Researcher: A tryptophan sits in a loop at the binding site of this HTH iclR-type domain-containing protein from a Candidatus Aenigmatarchaeota archaeon.

The target is: MPRKPDPEKIHKIIRALADNPQGLWVREIARVTGLDKSTVSIYLSRHLKDQIEQSFSVGGLVKVVRLKKR

The starting 82-residue minibinder is: HPPVYESPDELLDAIDNGKISERRVVREFRRAIREVREMRDLERARKVSADAYVALDGLKDYSRAFRELFEEIKALFERLNQ

Predicted starting complex, target first:
């Protein structure tokens, strides 16, 4: 059941990714925004999916998130 | 087939609990670094180097092996992404 996203949480996540164009682990996004990891994961997958890319380059072991180039 | 890890703590816990070996993880990072060095596509090399750099930055304090990998990828990432 999707909820309407909180604009403040959106802005915090986008700001964290904009400040780190190389990308971040989901945990690091949570740390810098002060949000729960689960909240960040939901926002990335449901509300920000079209603005981010997720990469699984190291043998599929790790997920790195960064903003899409626009 | 190990799960995808979303944080350094999750991956390190998996190593500590024997779900994946540190040697296996180190091998995957060495492969990624080798691939970056051999890639002809500069943009793809930049993306893989960024992934490995970000991941190893979160793992570097766990062991000497991860620290050494981090220093190697940091130099490569900085060269490619200036």
């Amino acid at each position: 059941m999707p909820r309407k996203p909180d604009p403040e949480k959106i802005h915090k996540i986008i700001r964290a990714l904009a400040d780190n164009p190389q990308g971040l682990w989901v945990r690091e996004i949570a740390r810098v925004t002060g949000l729960d990891k689960s909240t960040v994961s939901i926002y990335l997958s449901r509300h920000l999916k079209d603005q981010i890319e997720q990469s699984f380059s190291v043998g599929g072991l790790v997920k790195v998130v960064r903003l899409k180039k626009r | 087939h190990p799960p995808v890890y979303e944080s350094p703590d999750e991956l390190l816990d998996a190593i500590d609990n024997g779900k994946i070996s540190e040697r296996r993880v180190v091998r995957e990072f060495r492969r990624a670094i080798r691939e970056v060095r051999e890639m002809r596509d500069l943009e793809r090399a930049r993306k893989v180097s960024a992934d490995a750099y970000v991941a190893l930055d979160g793992l570097k304090d766990y062991s000497r092996a991860f620290r050494e990998l981090f220093e190697e990828i940091k130099a490569l990432f900085e060269r490619l992404n200036q």

Modeller: That is Trp25, which meets the binder's Pro8, Val54 and Ala55. Nearby, the target offers positive charges, including Arg27, Lys37 and Lys63, and a hydrophobic patch around Val58 and Leu61. All structures here are computed, and the binding outcomes are predicted from them rather than measured.

Researcher: The first step is L59F, in helix 3, where the binder's Leu59 has no consistent target contact. True or false: the variant and the starting design bind about equally?

Modeller: False; the variant is predicted to bind worse. It has no reliable bound arrangement, so contacts cannot explain why. The ring may fit poorly in leucine's space. The starting design remains the parent.

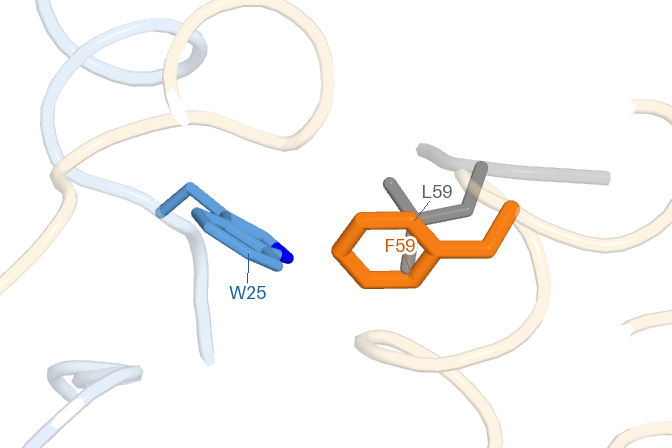
L59F near target Trp25, with the old side chain gray, the new one orange and target residues blue. Dashes in these pictures mark polar contacts in a single prediction; the discussion ignores those that don't recur across predictions.

Researcher: Phe29, in binder helix 2, rests against target Val58. Might F29Y bind more poorly?

Modeller: No; predicted binding is similar, and the parent stays. Tyr29 keeps that contact and hydrogen-bonds to target Ser57, but binder Asp51 loses its own bond to that serine, and some packing goes too. Gains and losses may cancel.

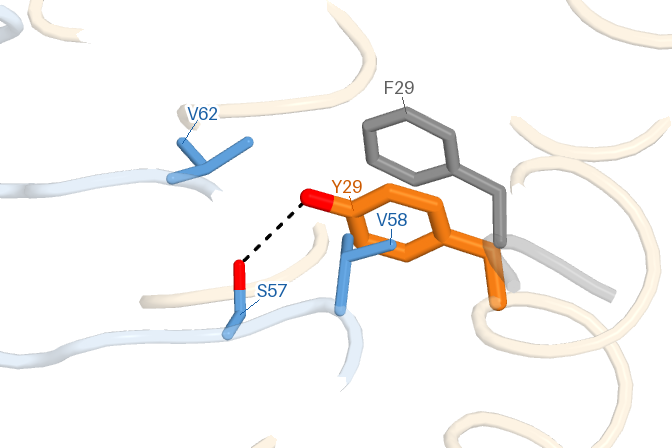
F29Y with target Ser57, Val58 and Val62.

Researcher: Consider D9E, in helix 1, where binder Asp9 forms a salt bridge with target Arg27. Does it raise, lower or preserve binding?

Modeller: It raises predicted binding, and this variant becomes the parent. Glu9 only grazes the arginine, so the contacts don't explain the gain. Glutamate's greater preference for helices may contribute.

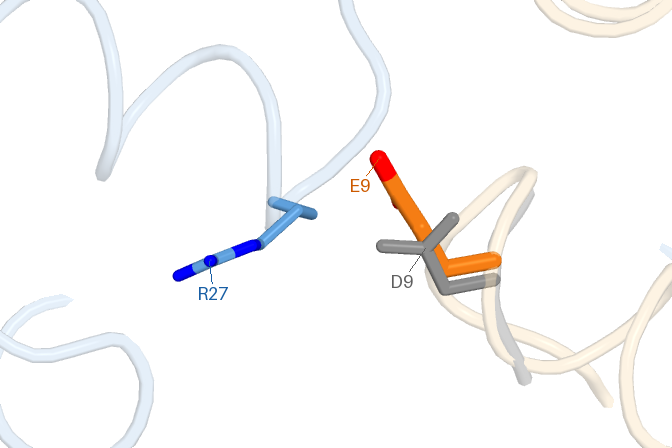
D9E beside target Arg27.

Researcher: Ala50, in binder helix 3, just brushes target Gln22 and Arg66. Should I prioritize A50K?

Modeller: No particular reason; computed binding is about unchanged, so alanine stays. Lys50 lies against target Arg66, where like charges may offset the added packing.

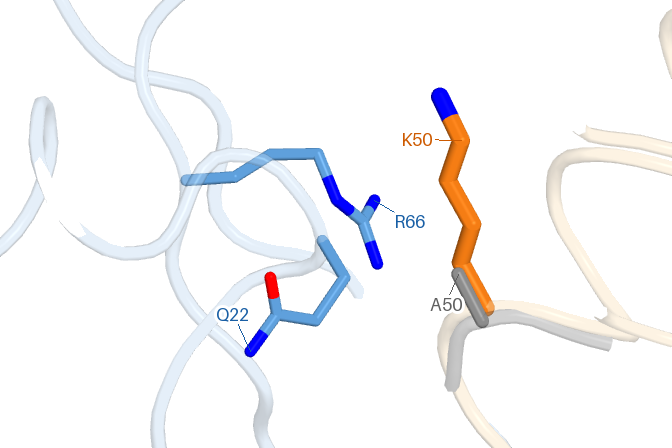
A50K with target Gln22 and Arg66.

Researcher: In the same helix, Ala55 nestles against target Trp25 and Val62. With A55G, does the binder become less sticky?

Modeller: No, it is predicted to be about equally sticky, and the parent stands. Glycine scarcely reaches either residue, but binder Val25 and Phe29 pick up contacts with target Leu61 and Val62, respectively, perhaps compensating for the missing methyl group.

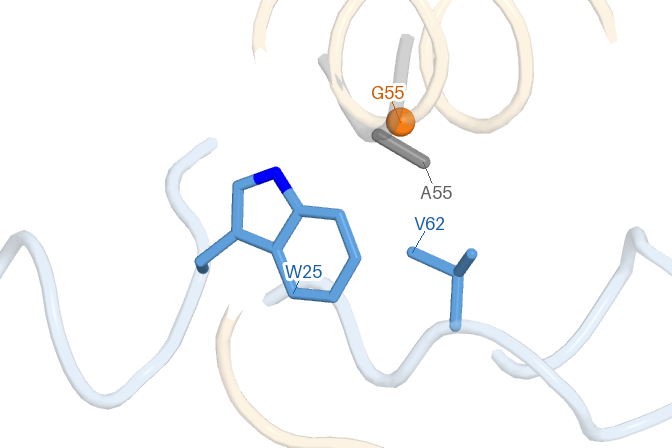
A55G with target Trp25 and Val62.

Researcher: Lys47, also in binder helix 3, skims target Glu53, Ser55 and Arg66. Does K47F reduce binding?

Modeller: Yes, predicted binding drops, so lysine stays. Phe47 leans on target Arg66, while binder Asp51 trades packing against target Val64 for Ser55. Removing a positive charge near the target's Glu53 may cost more than the ring supplies.

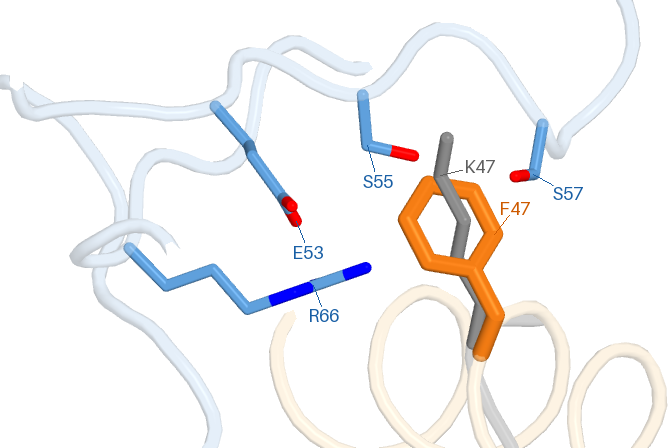
K47F with target Glu53, Ser55, Ser57 and Arg66.

Researcher: A50Y returns to the binder alanine at the fringe of target Gln22 and Arg66. True or false: variant and parent bind about equally?

Modeller: False; the variant is predicted to bind far worse and is set aside. It cannot be placed confidently on the target. Since lysine is tolerated here, the position may accommodate a flexible chain but not a rigid, bulky ring.

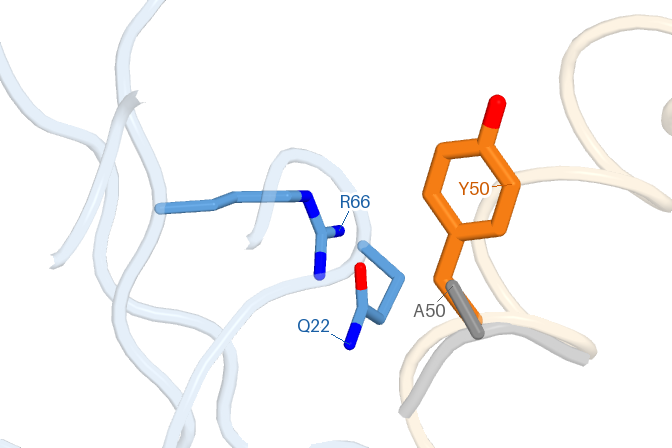
A50Y with target Gln22 and Arg66.

Researcher: Binder Leu59 still lacks a steady partner on the target. Might L59E bind more poorly?

Modeller: Yes, much poorer binding is expected, and leucine stays. Again, no dependable complex emerges. With both a ring and a charge disfavored, leucine's shape and hydrophobicity may support the binder's local structure.

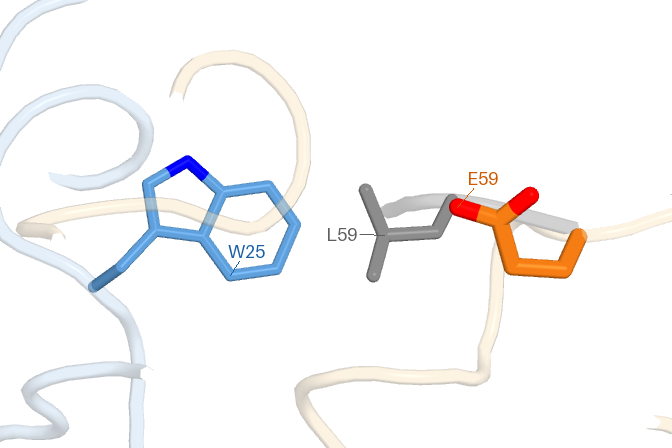
L59E near target Trp25.

Researcher: Consider S7G, in the loop before helix 1, where binder Ser7 lies against target Arg27. Does it raise, lower or preserve binding?

Modeller: It raises predicted binding greatly and joins D9E in the parent. Gly7 only brushes target Trp25 and Arg27, and binder Glu10 loses its salt bridge to target Lys37, so added contacts are no explanation. Glycine may allow a backbone conformation that seats the loop better.

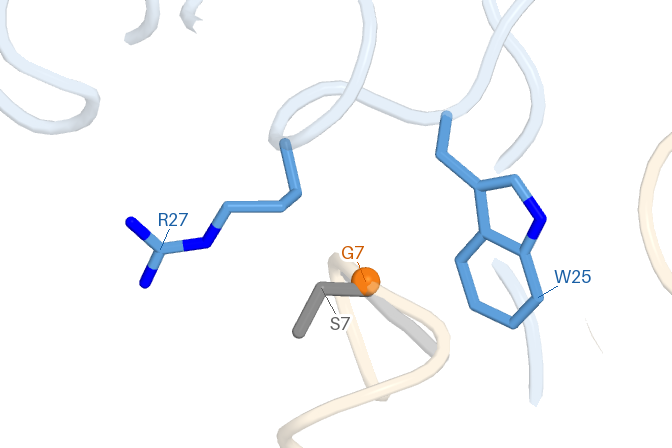
S7G with target Trp25 and Arg27.

Researcher: Phe77, in binder helix 4, presses against target Gln22. Should I prioritize F77H?

Modeller: No, keep the parent; predicted binding falls sharply. His77 makes no lasting target contact, and losses elsewhere include the salt bridge from binder Glu43 to target Lys69. The larger, less polar phenylalanine probably helps hold the binder in position.

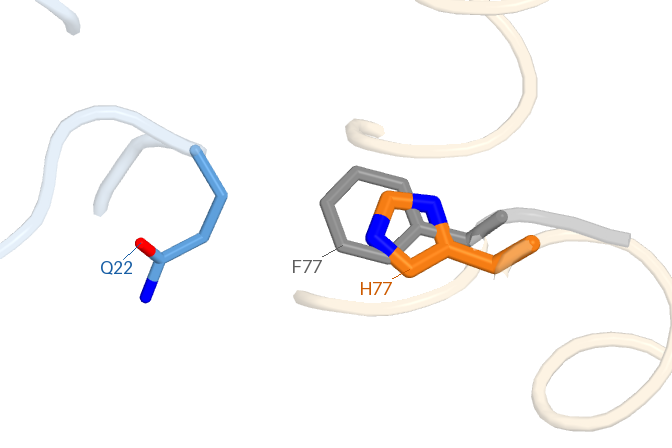
F77H near target Gln22.

Researcher: In this parent, Glu10 of helix 1 forms a salt bridge with target Arg27. With E10Q, does the binder become less sticky?

Modeller: Yes, far less sticky in the predictions, so glutamate stays. Gln10 hardly meets the arginine. Because the substitution keeps roughly the same size while removing the charge, the lost salt bridge is the likely cause.

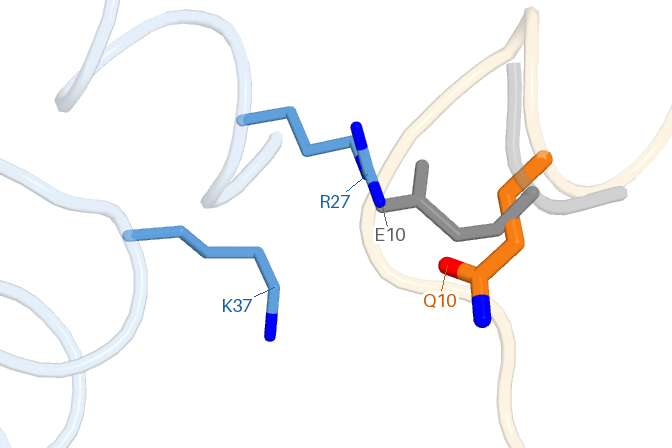
E10Q with target Arg27 and Lys37.

Researcher: Val48, in binder helix 3, sits against target Ser57. Does V48I reduce binding?

Modeller: No, modelled binding holds, and the parent is unchanged. Ile48 meets the same serine, although binder Glu43 loses its bridge to target Lys69. The extra carbon seems to add little.

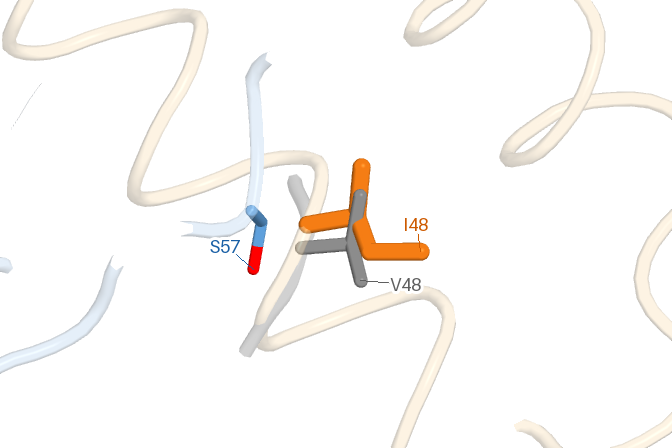
V48I beside target Ser57.

Researcher: F29L replaces the binder ring that rests on target Val58. True or false: variant and parent bind about equally?

Modeller: False; the variant is predicted to bind better and becomes the parent. Leu29 keeps the contact, and binder Glu28 shifts from target Leu61 to Val58, while contacts from binder Val48 and Asp51 to target Ser57 diminish. Leucine may fit this patch better than either phenylalanine or tyrosine, though the contacts alone don't settle it.

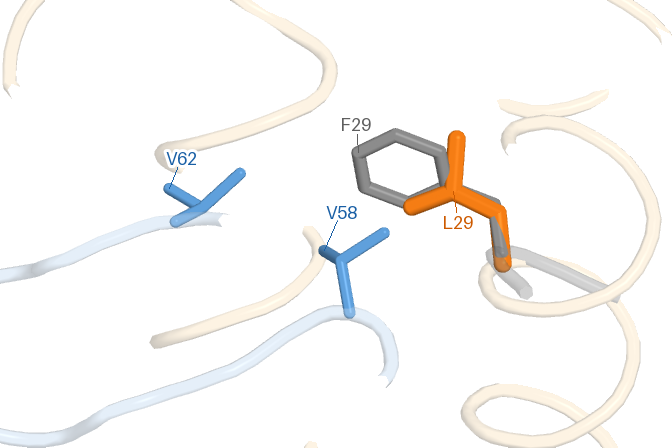
F29L with target Val58 and Val62.

Researcher: The binder's loop residue Glu6 makes backbone hydrogen bonds with target Val26 and Arg27. It also lies against the target's Val26 and Lys63, forms salt bridges with Lys37 and Lys63, and hydrogen-bonds to Ser41. Might E6F bind more poorly?

Modeller: Yes, far poorer binding is expected, so the parent stays. Phe6 retains the backbone bonds and packing but loses the salt bridges and the serine bond. Binder Tyr5 also loses its backbone bond to target Lys63. A ring apparently cannot replace a carboxylate among these lysines.

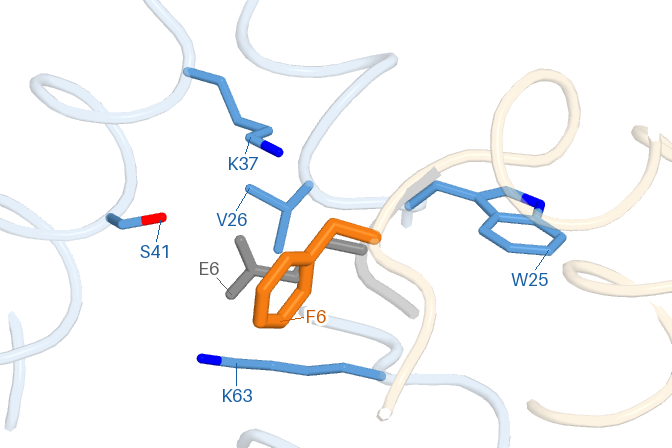
E6F with target Trp25, Val26, Lys37, Ser41 and Lys63.

Researcher: Consider P8K, at the start of helix 1, where binder Pro8 rests on target Trp25. Does it raise, lower or preserve binding?

Modeller: It lowers predicted binding greatly, and proline stays. Lys8 finds no stable target contact, and binder Leu59 loses the contact with Trp25 that it has in this parent. Proline probably both shapes the helix start and fits the tryptophan's flat face, while lysine adds positive charge near a basic surface.

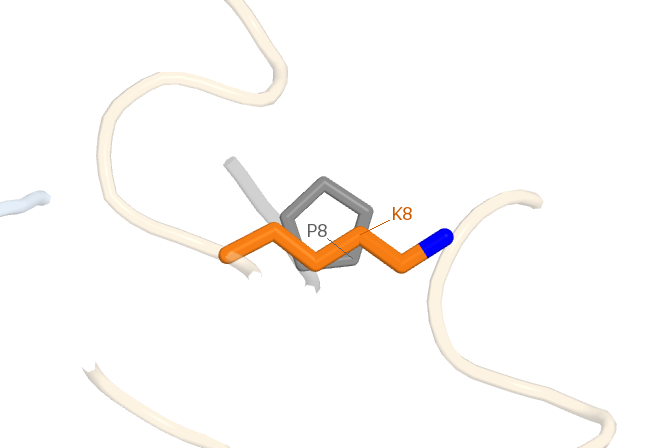
P8K, with the old binder laid onto the new pose and no target residue close enough to draw.

Researcher: E6I replaces the binder glutamate that engages target Lys37, Lys63 and Ser41. Should I prioritize it?

Modeller: No, keep the parent; predicted binding falls. Ile6 preserves its backbone bonds and touches target Val26 and Lys37, but the salt bridges and serine bond vanish. So do binder Tyr5's backbone bond to target Lys63 and binder Leu59's contact with target Trp25. As with phenylalanine, hydrophobic packing seems a poor exchange for charge pairing.

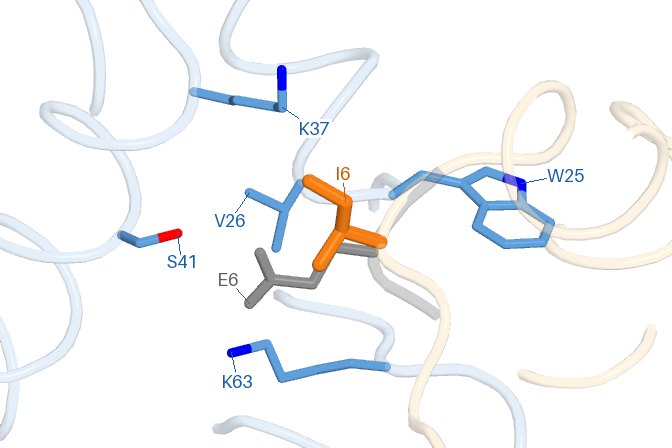
E6I with target Trp25, Val26, Lys37, Ser41 and Lys63.

Researcher: Which design comes out best overall?

Modeller: The one carrying S7G, D9E and F29L, which is predicted to bind far better than the start.

Its sequence is: HPPVYEGPEELLDAIDNGKISERRVVRELRRAIREVREMRDLERARKVSADAYVALDGLKDYSRAFRELFEEIKALFERLNQ

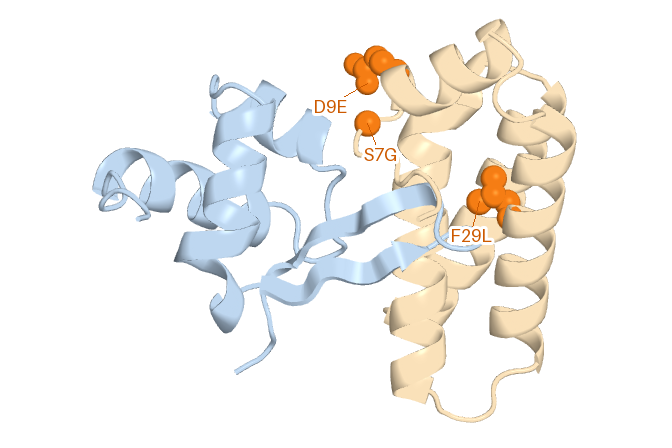
The whole final complex, with the target pale blue, the binder pale orange and the side chains that differ from the start as orange spheres.

Researcher: What does this target want from a binder?

Modeller: The predictions favor acidic side chains facing its basic ones: binder Glu6 at target Lys37 and Lys63, and binder Glu10 at target Arg27. Between those acids, they favor glycine at 7, proline at 8 against target Trp25, and glutamate over aspartate at 9.

Elsewhere on the binder, they favor Leu29 against target Val58, Phe77 against target Gln22, Lys47 near target Glu53, and leucine at 59. Binder Tyr5, Asp51 and Val54 also carry the modelled interface, though no substitution tests them.

They argue against hydrophobic replacements at binder position 6, removing the charge at 10, lysine at 8, histidine at 77, glutamate at 59, and aromatic rings at 47, 50 or 59.